# Reading an Interface: A Minibinder Against a Phage Protein

A lysine on one of the target's strands makes a good first landmark. Its long carbon chain offers a surface to pack on, its tip carries a positive charge, and its backbone can pair with a neighboring chain. The target is a phage protein, possibly one domain of a longer chain, and the binder is an 80-residue minibinder.

Target sequence: MEVLYIETFTRAMKKKGITQGKAELDDYPLTIDLDNLFIVIGRDSFELAKIPGTKGGYRYFFLCPYCGRRCRKLYKRYLYFGCGTCQQIHKQTLNRSKTDCQYYWGLAIREARKIEPSYWPEKGYVDYDQFPSRPKRMRSNTYWRHYNRFCKYITKGIKLWLK

Starting binder sequence: LRIYEPRITNDDILDEAKERLERAKNGDEIDKIAARRFIKVMIRVFTRRIKSAKKKGDKDGAKTLEKYLKEFKELLKEVQ

Structure prediction before any mutation:
Amino acid sequence: MEVLYIETFTRAMKKKGITQGKAELDDYPLTIDLDNLFIVIGRDSFELAKIPGTKGGYRYFFLCPYCGRRCRKLYKRYLYFGCGTCQQIHKQTLNRSKTDCQYYWGLAIREARKIEPSYWPEKGYVDYDQFPSRPKRMRSNTYWRHYNRFCKYITKGIKLWLK
Amino acid sequence: LRIYEPRITNDDILDEAKERLERAKNGDEIDKIAARRFIKVMIRVFTRRIKSAKKKGDKDGAKTLEKYLKEFKELLKEVQ
């Protein structure tokens, strides 16, 4: 699982004595702006927050794209990053709001796991063409039902992602 | 982490949004998602900057930032 740490960026910026800049990490382009409170990492874009430090300066956080809470880490699941709670790092149940795109992508994965219990989406997202092949012992109508639900949930997740 | 450009202008940000929009027009759904996310983040960022400028009494700064915010809002309409 890919994880972003806010300190990776803030320590580098402090070492250079700057608060904004364009950078590169492992050939990924980065834009970091600690004054205006955003970071861009390849295709991903995040708001930041800052609070005053006890000895001057600032402590920085990501804002979770899902819940907006300050967090020091972002975990990648499916298509995008979120905090540990939103990304279920502590094995929390999927009791998310129906307005959360990860709720529907979790449901899509559950439908795929009815076909292949070890199913996990390939790097970064669940896609319409990632549904497992039908098992010999499964009736065609049952397979189609799971596939149709899988596609419906992916579509709902995309619509919420784009909002 | 290699830092190669230590300053980011408002025009740099707007140019990046336009580049992402062009990729989204010619690209797949992932490019559209990336463009929309970037533009939405910048709308929030510039909204916050305008509020801060007004609180400080910087009317000229706020007016400049409002021009950029308008641009980002127009780009958001195009990314669908």

The lysine is K22 of the target. In the starting design, the binder's N-terminal loop runs beside it, and Y4 and E5 both form backbone-to-backbone hydrogen bonds with it. The binder's second helix covers another patch, where M42 and V45 pack on target F38, R44 and R48 form salt bridges with target E47, and R49 hydrogen-bonds to target N36. Farther along, I33 and R36 reach target L162.

Every structure and every effect on binding described here is computed by a prediction model; none has been measured at the bench. Each variant is compared with the current lead, which at first is the starting design.

## 1. E29M + V45Y

If E29M + V45Y is introduced into the binder, binding to the target is predicted to weaken greatly, so the starting design remains the current lead. Both positions lie on helix 2. E29 hardly meets target I158, whereas M29 packs on Y128 and I158. V45 packs on N36 and F38; Y45 keeps both and adds D33, with a hydrogen bond. Elsewhere, I13 loses F38 and R49 loses its hydrogen bond to N36. Perhaps the larger tyrosine disturbs these neighbors, but the pair does not separate the two substitutions.

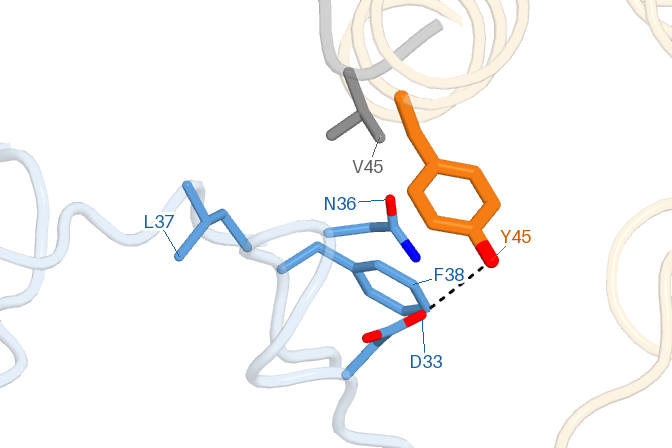
Close-up of V45Y, with the old side chain in gray, the new one in orange, and target residues D33, N36, L37 and F38 in blue. Dashes in these pictures mark polar contacts in a single prediction; the text counts only contacts that most of the models share.

## 2. Y4F + V41I

Within the binder, the Y4F + V41I change is not predicted to alter affinity for the target noticeably, and the current lead stays in place. In the loop, F4 keeps everything Y4 had: the backbone pairing with K22 and the packing on K22 and A23. On helix 2, I41 still packs on S45 and now reaches F46. R48 loses its contacts with L37. Phenylalanine is tyrosine without the hydroxyl, so that group probably matters little here.

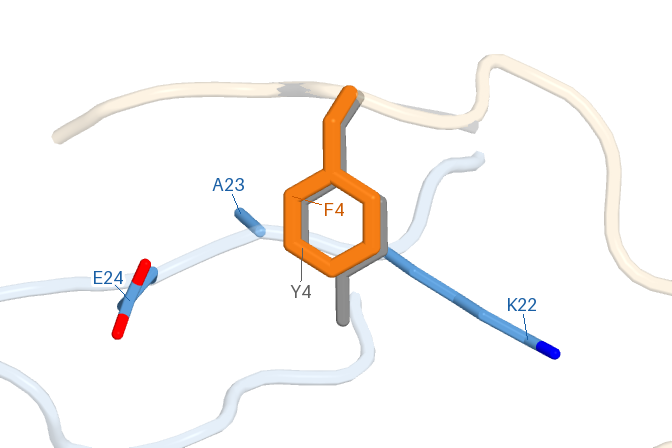
Close-up of Y4F beside target residues K22, A23 and E24.

## 3. R36A + K40E

Due to R36A + K40E, the interaction is predicted to be essentially undisturbed, and the lead does not change. Both residues sit on helix 2. R36 packs on target L162, and K40 packs on K163 and hydrogen-bonds to its backbone. A36 and E40 have no steady contact with the target, and I33 also lets go of L162. This end of the interface seems to contribute little to the predicted binding, though one substitution could be masking the other.

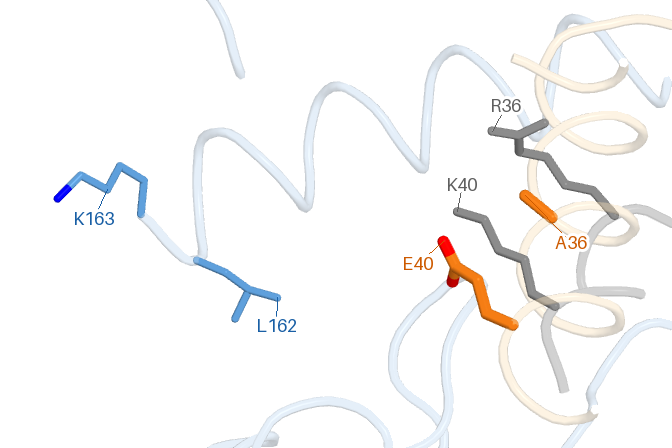
Close-up of R36A and K40E near target residues L162 and K163.

## 4. D31N + K40R

In the D31N + K40R variant, the bond with the target is predicted to be about as strong as in the current lead, which is kept. D31, on helix 2, forms a salt bridge with target R43; N31, with no charge, only grazes it. R40 keeps K40's place on K163 and hydrogen-bonds to the backbone of both L162 and K163. The new hydrogen bond may offset the lost salt bridge, or neither may count for much.

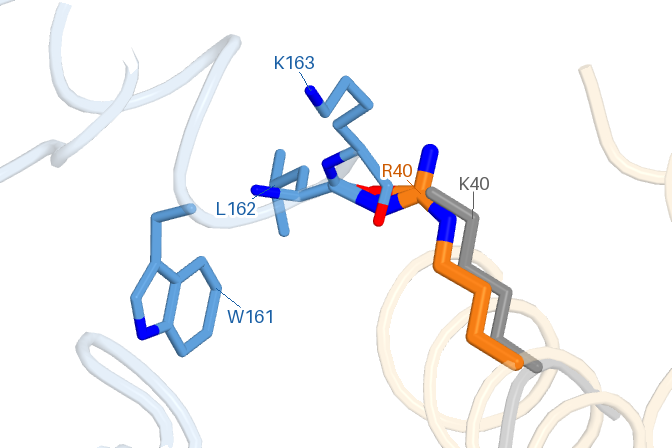
Close-up of K40R with target residues W161, L162 and K163.

## 5. Y4W + V45Y

For the Y4W + V45Y variant, predicted affinity for the target falls far below that of the current lead, so neither substitution is carried forward. W4 keeps the loop's backbone pairing with K22 and adds packing on E24. Y45 again touches D33, N36 and F38, and again I13 loses F38 and R49 loses its hydrogen bond to N36. With tyrosine at 45 in both this variant and the first, its bulk is the likelier culprit. Y4W is never seen alone, so its own effect stays open.

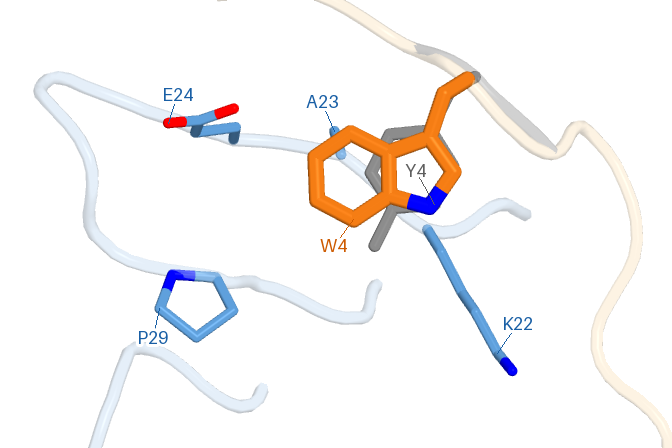
Close-up of Y4W with target residues K22, A23, E24 and P29.

## 6. R20Q + M42Y

The affinity conferred by R20Q + M42Y is predicted to trail that of the current lead by a wide margin, and the lead stands. In the lead, R20 on helix 1 hydrogen-bonds to the backbone of target G42, while M42 on helix 2 packs on F38. The model does not place this variant reliably, so there are no trustworthy new contacts to explain the drop. Tyrosine is bulkier and more polar than methionine, which may suit the F38 surface poorly.

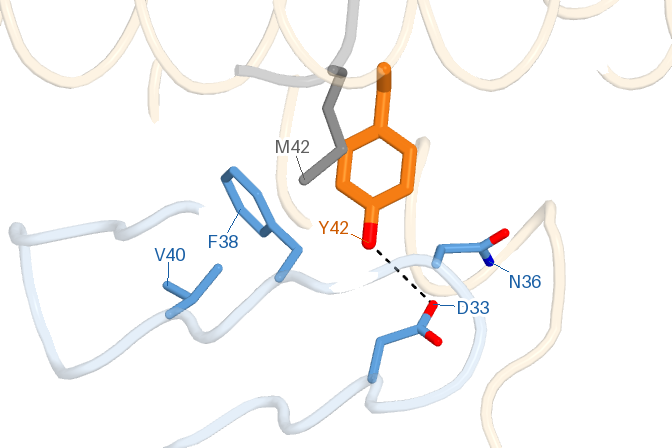
Close-up of M42Y with target residues D33, N36, F38 and V40.

## 7. R7L + E29K

If R7L + E29K is introduced into the binder, binding to the target is predicted to stay about the same, and the current lead is retained. R7, in the loop, only brushes Q20 and G21, and L7 only brushes Q20. On helix 2, K29 gains a salt bridge with target D127 and packs on W161, while L1 loses A23. Opposite charges explain the new salt bridge, but it brings no visible gain in the prediction.

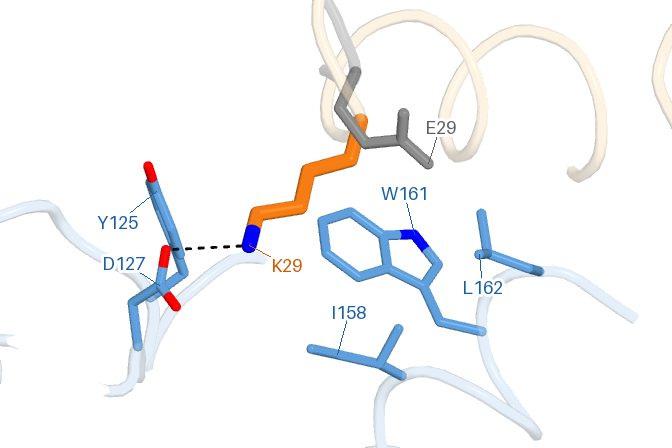
Close-up of E29K with target residues Y125, D127, I158, W161 and L162.

## 8. D12W + R48W

Within the binder, the D12W + R48W change is predicted to decrease affinity for the target, so the lead is unchanged. W12, on helix 1, packs on K22 and T31, where D12 merely brushed K22. On helix 2, R48 hydrogen-bonds to the backbone of N36 and L37 and forms a salt bridge with E47; W48 only skims D35 and N36. R2 also loses its salt bridge with E24. A likely reason is that tryptophan has no charge to offer E47.

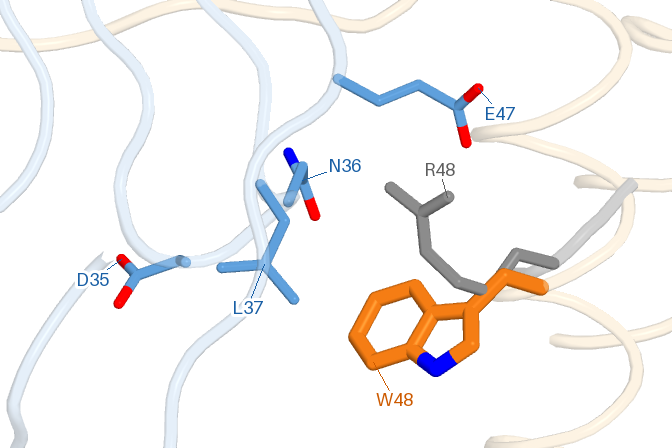
Close-up of R48W with target residues D35, N36, L37 and E47.

## 9. I30E + I33H

Due to I30E + I33H, the interaction is predicted to be reinforced, and this variant becomes the current lead. Both positions are on helix 2. I30 packs on R43 and Y125, while E30 packs on L79. I33 packs on W161 and L162, while H33 packs on Y80. Nearby, F38 of the binder gains S45 and V41 gains F46, but L1 loses F9. These exchanges do not clearly explain the gain, and the pair does not show which substitution matters.

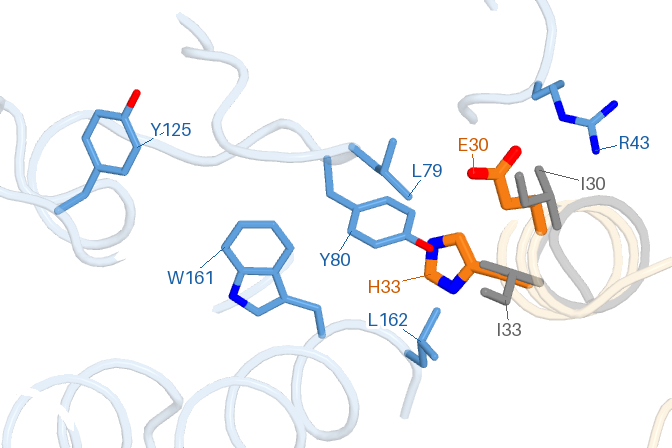
Close-up of I30E and I33H with target residues R43, L79, Y80, Y125, W161 and L162.

## 10. R37F + R48M

In the R37F + R48M variant, the bond with the target is predicted to be weaker than in the current lead, so the lead keeps R37 and R48. At 37, on helix 2, both side chains have only marginal contact: R37 with S45 and P65, F37 with those and G124. At 48 the change is larger. R48 packs on L37, hydrogen-bonds to the backbone of N36 and pairs with E47, while M48 has no steady contact. Methionine's lack of charge probably contributes.

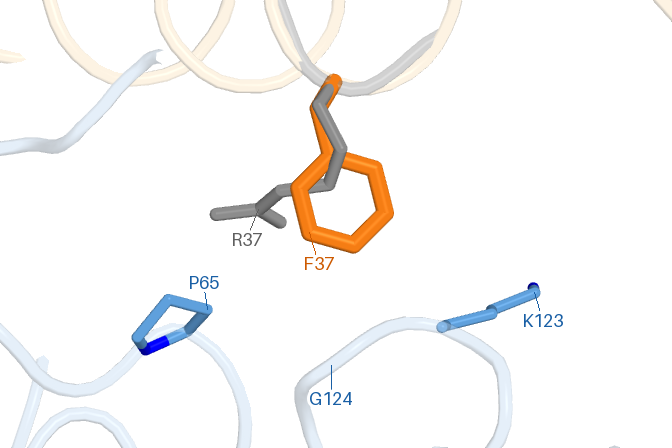
Close-up of R37F, with the old binder laid onto the new pose, near target residues P65, K123 and G124.

## 11. E5Y + R37F

For the E5Y + R37F variant, predicted affinity for the target falls below that of the current lead, which remains in place. In the lead, loop residue E5 pairs with K22 through both backbone and charge. Y5 keeps the backbone hydrogen bond and the packing but not the salt bridge. F37 now packs on P65 and Y125. Meanwhile, I8 loses its backbone hydrogen bond to Q20. Fewer polar links between the loop and the target may explain the drop, though F37 could also share the blame.

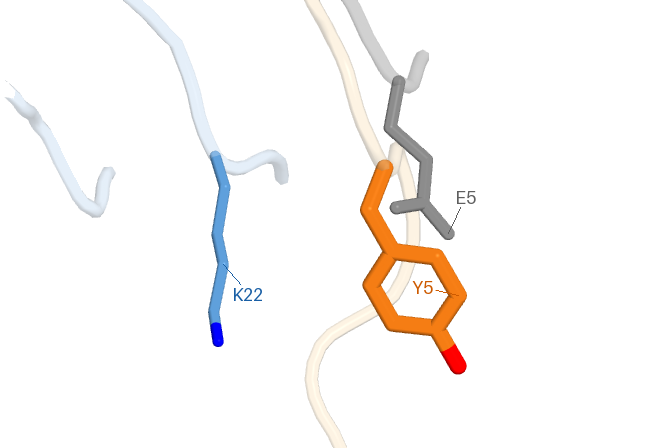
Close-up of E5Y with target residue K22.

## 12. M42I + R44E

The affinity conferred by M42I + R44E is predicted to trail that of the current lead by a wide margin, and neither substitution is kept. I42 still packs on F38, as M42 does. R44, also on helix 2, forms a salt bridge with target E47; E44 still touches E47 but now brings a like charge. E30 also loses L79. Repulsion between the two glutamates is the plainest likely reason, although M42I cannot be cleared.

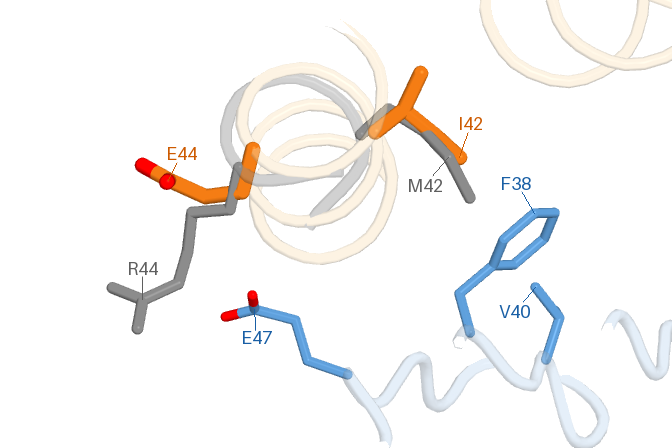
Close-up of M42I and R44E with target residues F38, V40 and E47.

## 13. R20L + R49Y

If R20L + R49Y is introduced into the binder, binding to the target is predicted to weaken greatly, so the lead carries on unchanged. R20 hydrogen-bonds to the backbone of G42 and R43 and packs on R43; L20 has no steady contact. On helix 2, Y49 keeps N36 and adds a hydrogen bond to the backbone of D35. Since position 49 gains contacts, the loss at 20 is the likelier cause: leucine's side chain cannot form hydrogen bonds.

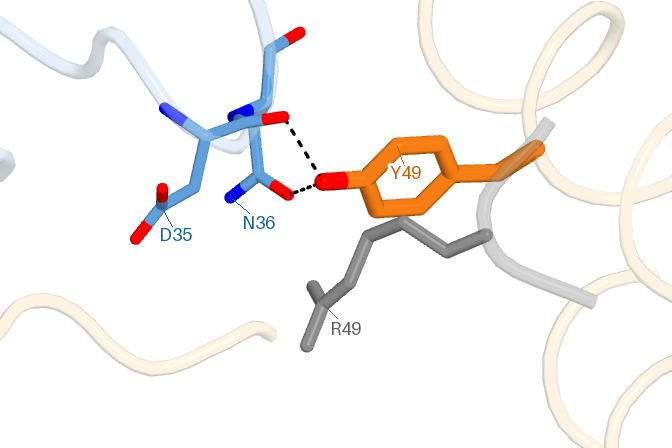
Close-up of R49Y with target residues D35 and N36.

## 14. E5Y + I8L

Within the binder, the E5Y + I8L change is predicted to decrease affinity for the target, and the current lead is kept. Both residues are in the loop. Y5 has no steady contact this time, so the backbone and charge links to K22 both go. I8 packs on Q20, G21 and T31 and has a backbone hydrogen bond to Q20. L8 gives up that bond and packs on K22, T31, D33 and F38 instead. The extra greasy contact apparently does not repay the lost polar links.

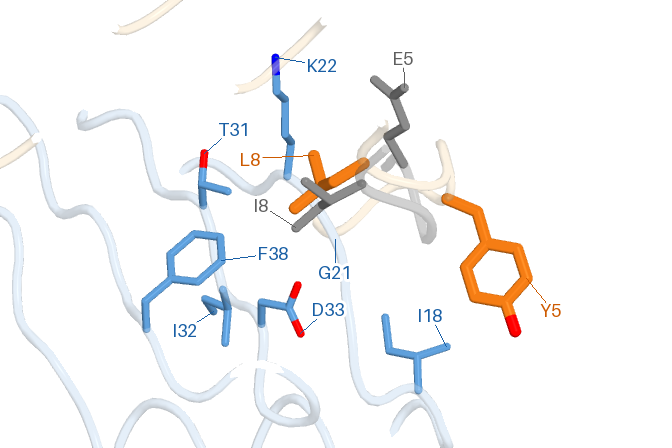
Close-up of E5Y and I8L with target residues I18, G21, K22, T31, I32, D33 and F38.

## 15. E5K + P6Y

Due to E5K + P6Y, the interaction is predicted to be reinforced, and this variant becomes the current lead. K5 leaves K22, whose positive charge it shares, and packs on I18. P6 barely meets the target, whereas Y6 forms a backbone-to-backbone hydrogen bond with Q20 and packs on G21 and K22. I3 gains A12 and I32, while R2 loses its backbone bond with E24. Tyrosine's larger aromatic surface may help to pay for what E5 gave up, but the two substitutions are not separated.

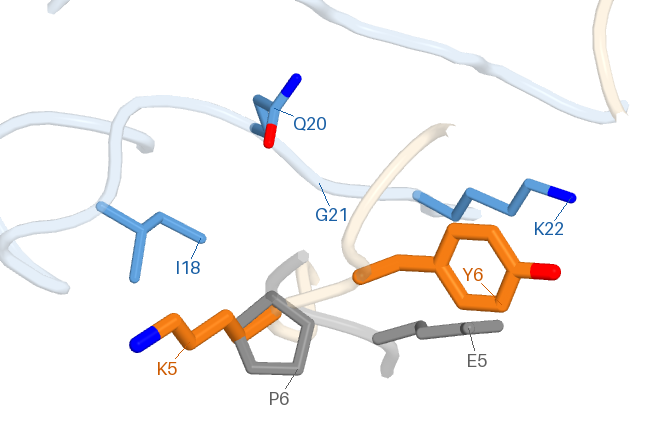
Close-up of E5K and P6Y with target residues I18, Q20, G21 and K22.

## The final design

The overall best is the starting design with E5K, P6Y, I30E and I33H, and it is predicted to bind far better than the start.

Final binder sequence: LRIYKYRITNDDILDEAKERLERAKNGDEEDKHAARRFIKVMIRVFTRRIKSAKKKGDKDGAKTLEKYLKEFKELLKEVQ

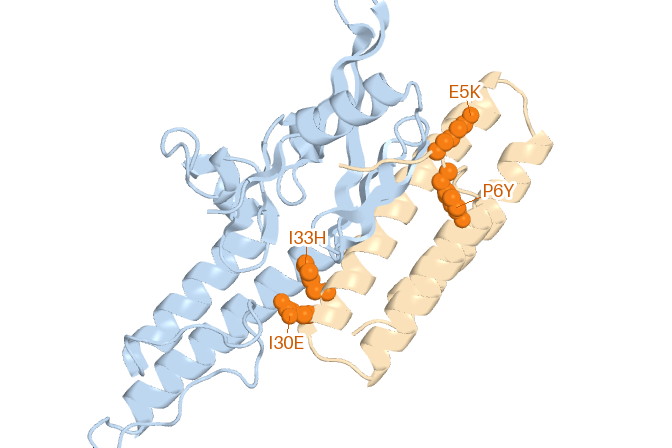
The whole final complex, with the target in pale blue, the binder in pale orange, and side chains that differ from the start as orange spheres.

## What this target wants from a binder

The predictions favor a loop that stays paired with the target's strand around Q20 and K22. Y4 supplies one backbone link, and phenylalanine appears to serve equally well there. Lysine at 5 with tyrosine at 6 is favored as a pair, while tyrosine at 5 appears only in weaker variants, each with a second substitution.

On helix 2, the predictions favor arginine at 44 and 48, facing the negative charge of E47. Glutamate at 44, and tryptophan or methionine at 48, all accompany losses. Facing F38, a modest hydrophobic side chain at 45 and methionine at 42 look safest: tyrosine at 45 coincides with a large loss twice, and both replacements at 42 do so once each, always with a partner. On helix 1, arginine at 20 is worth keeping for its hydrogen bonds to the target backbone, since both replacements accompany large losses. Phenylalanine at 37 is best avoided, though it was never tested alone.

Glutamate at 30 and histidine at 33 are favored together, for reasons the contacts leave unclear. Positions 36 and 40 look tolerant, so they offer room for change but little promise of gain.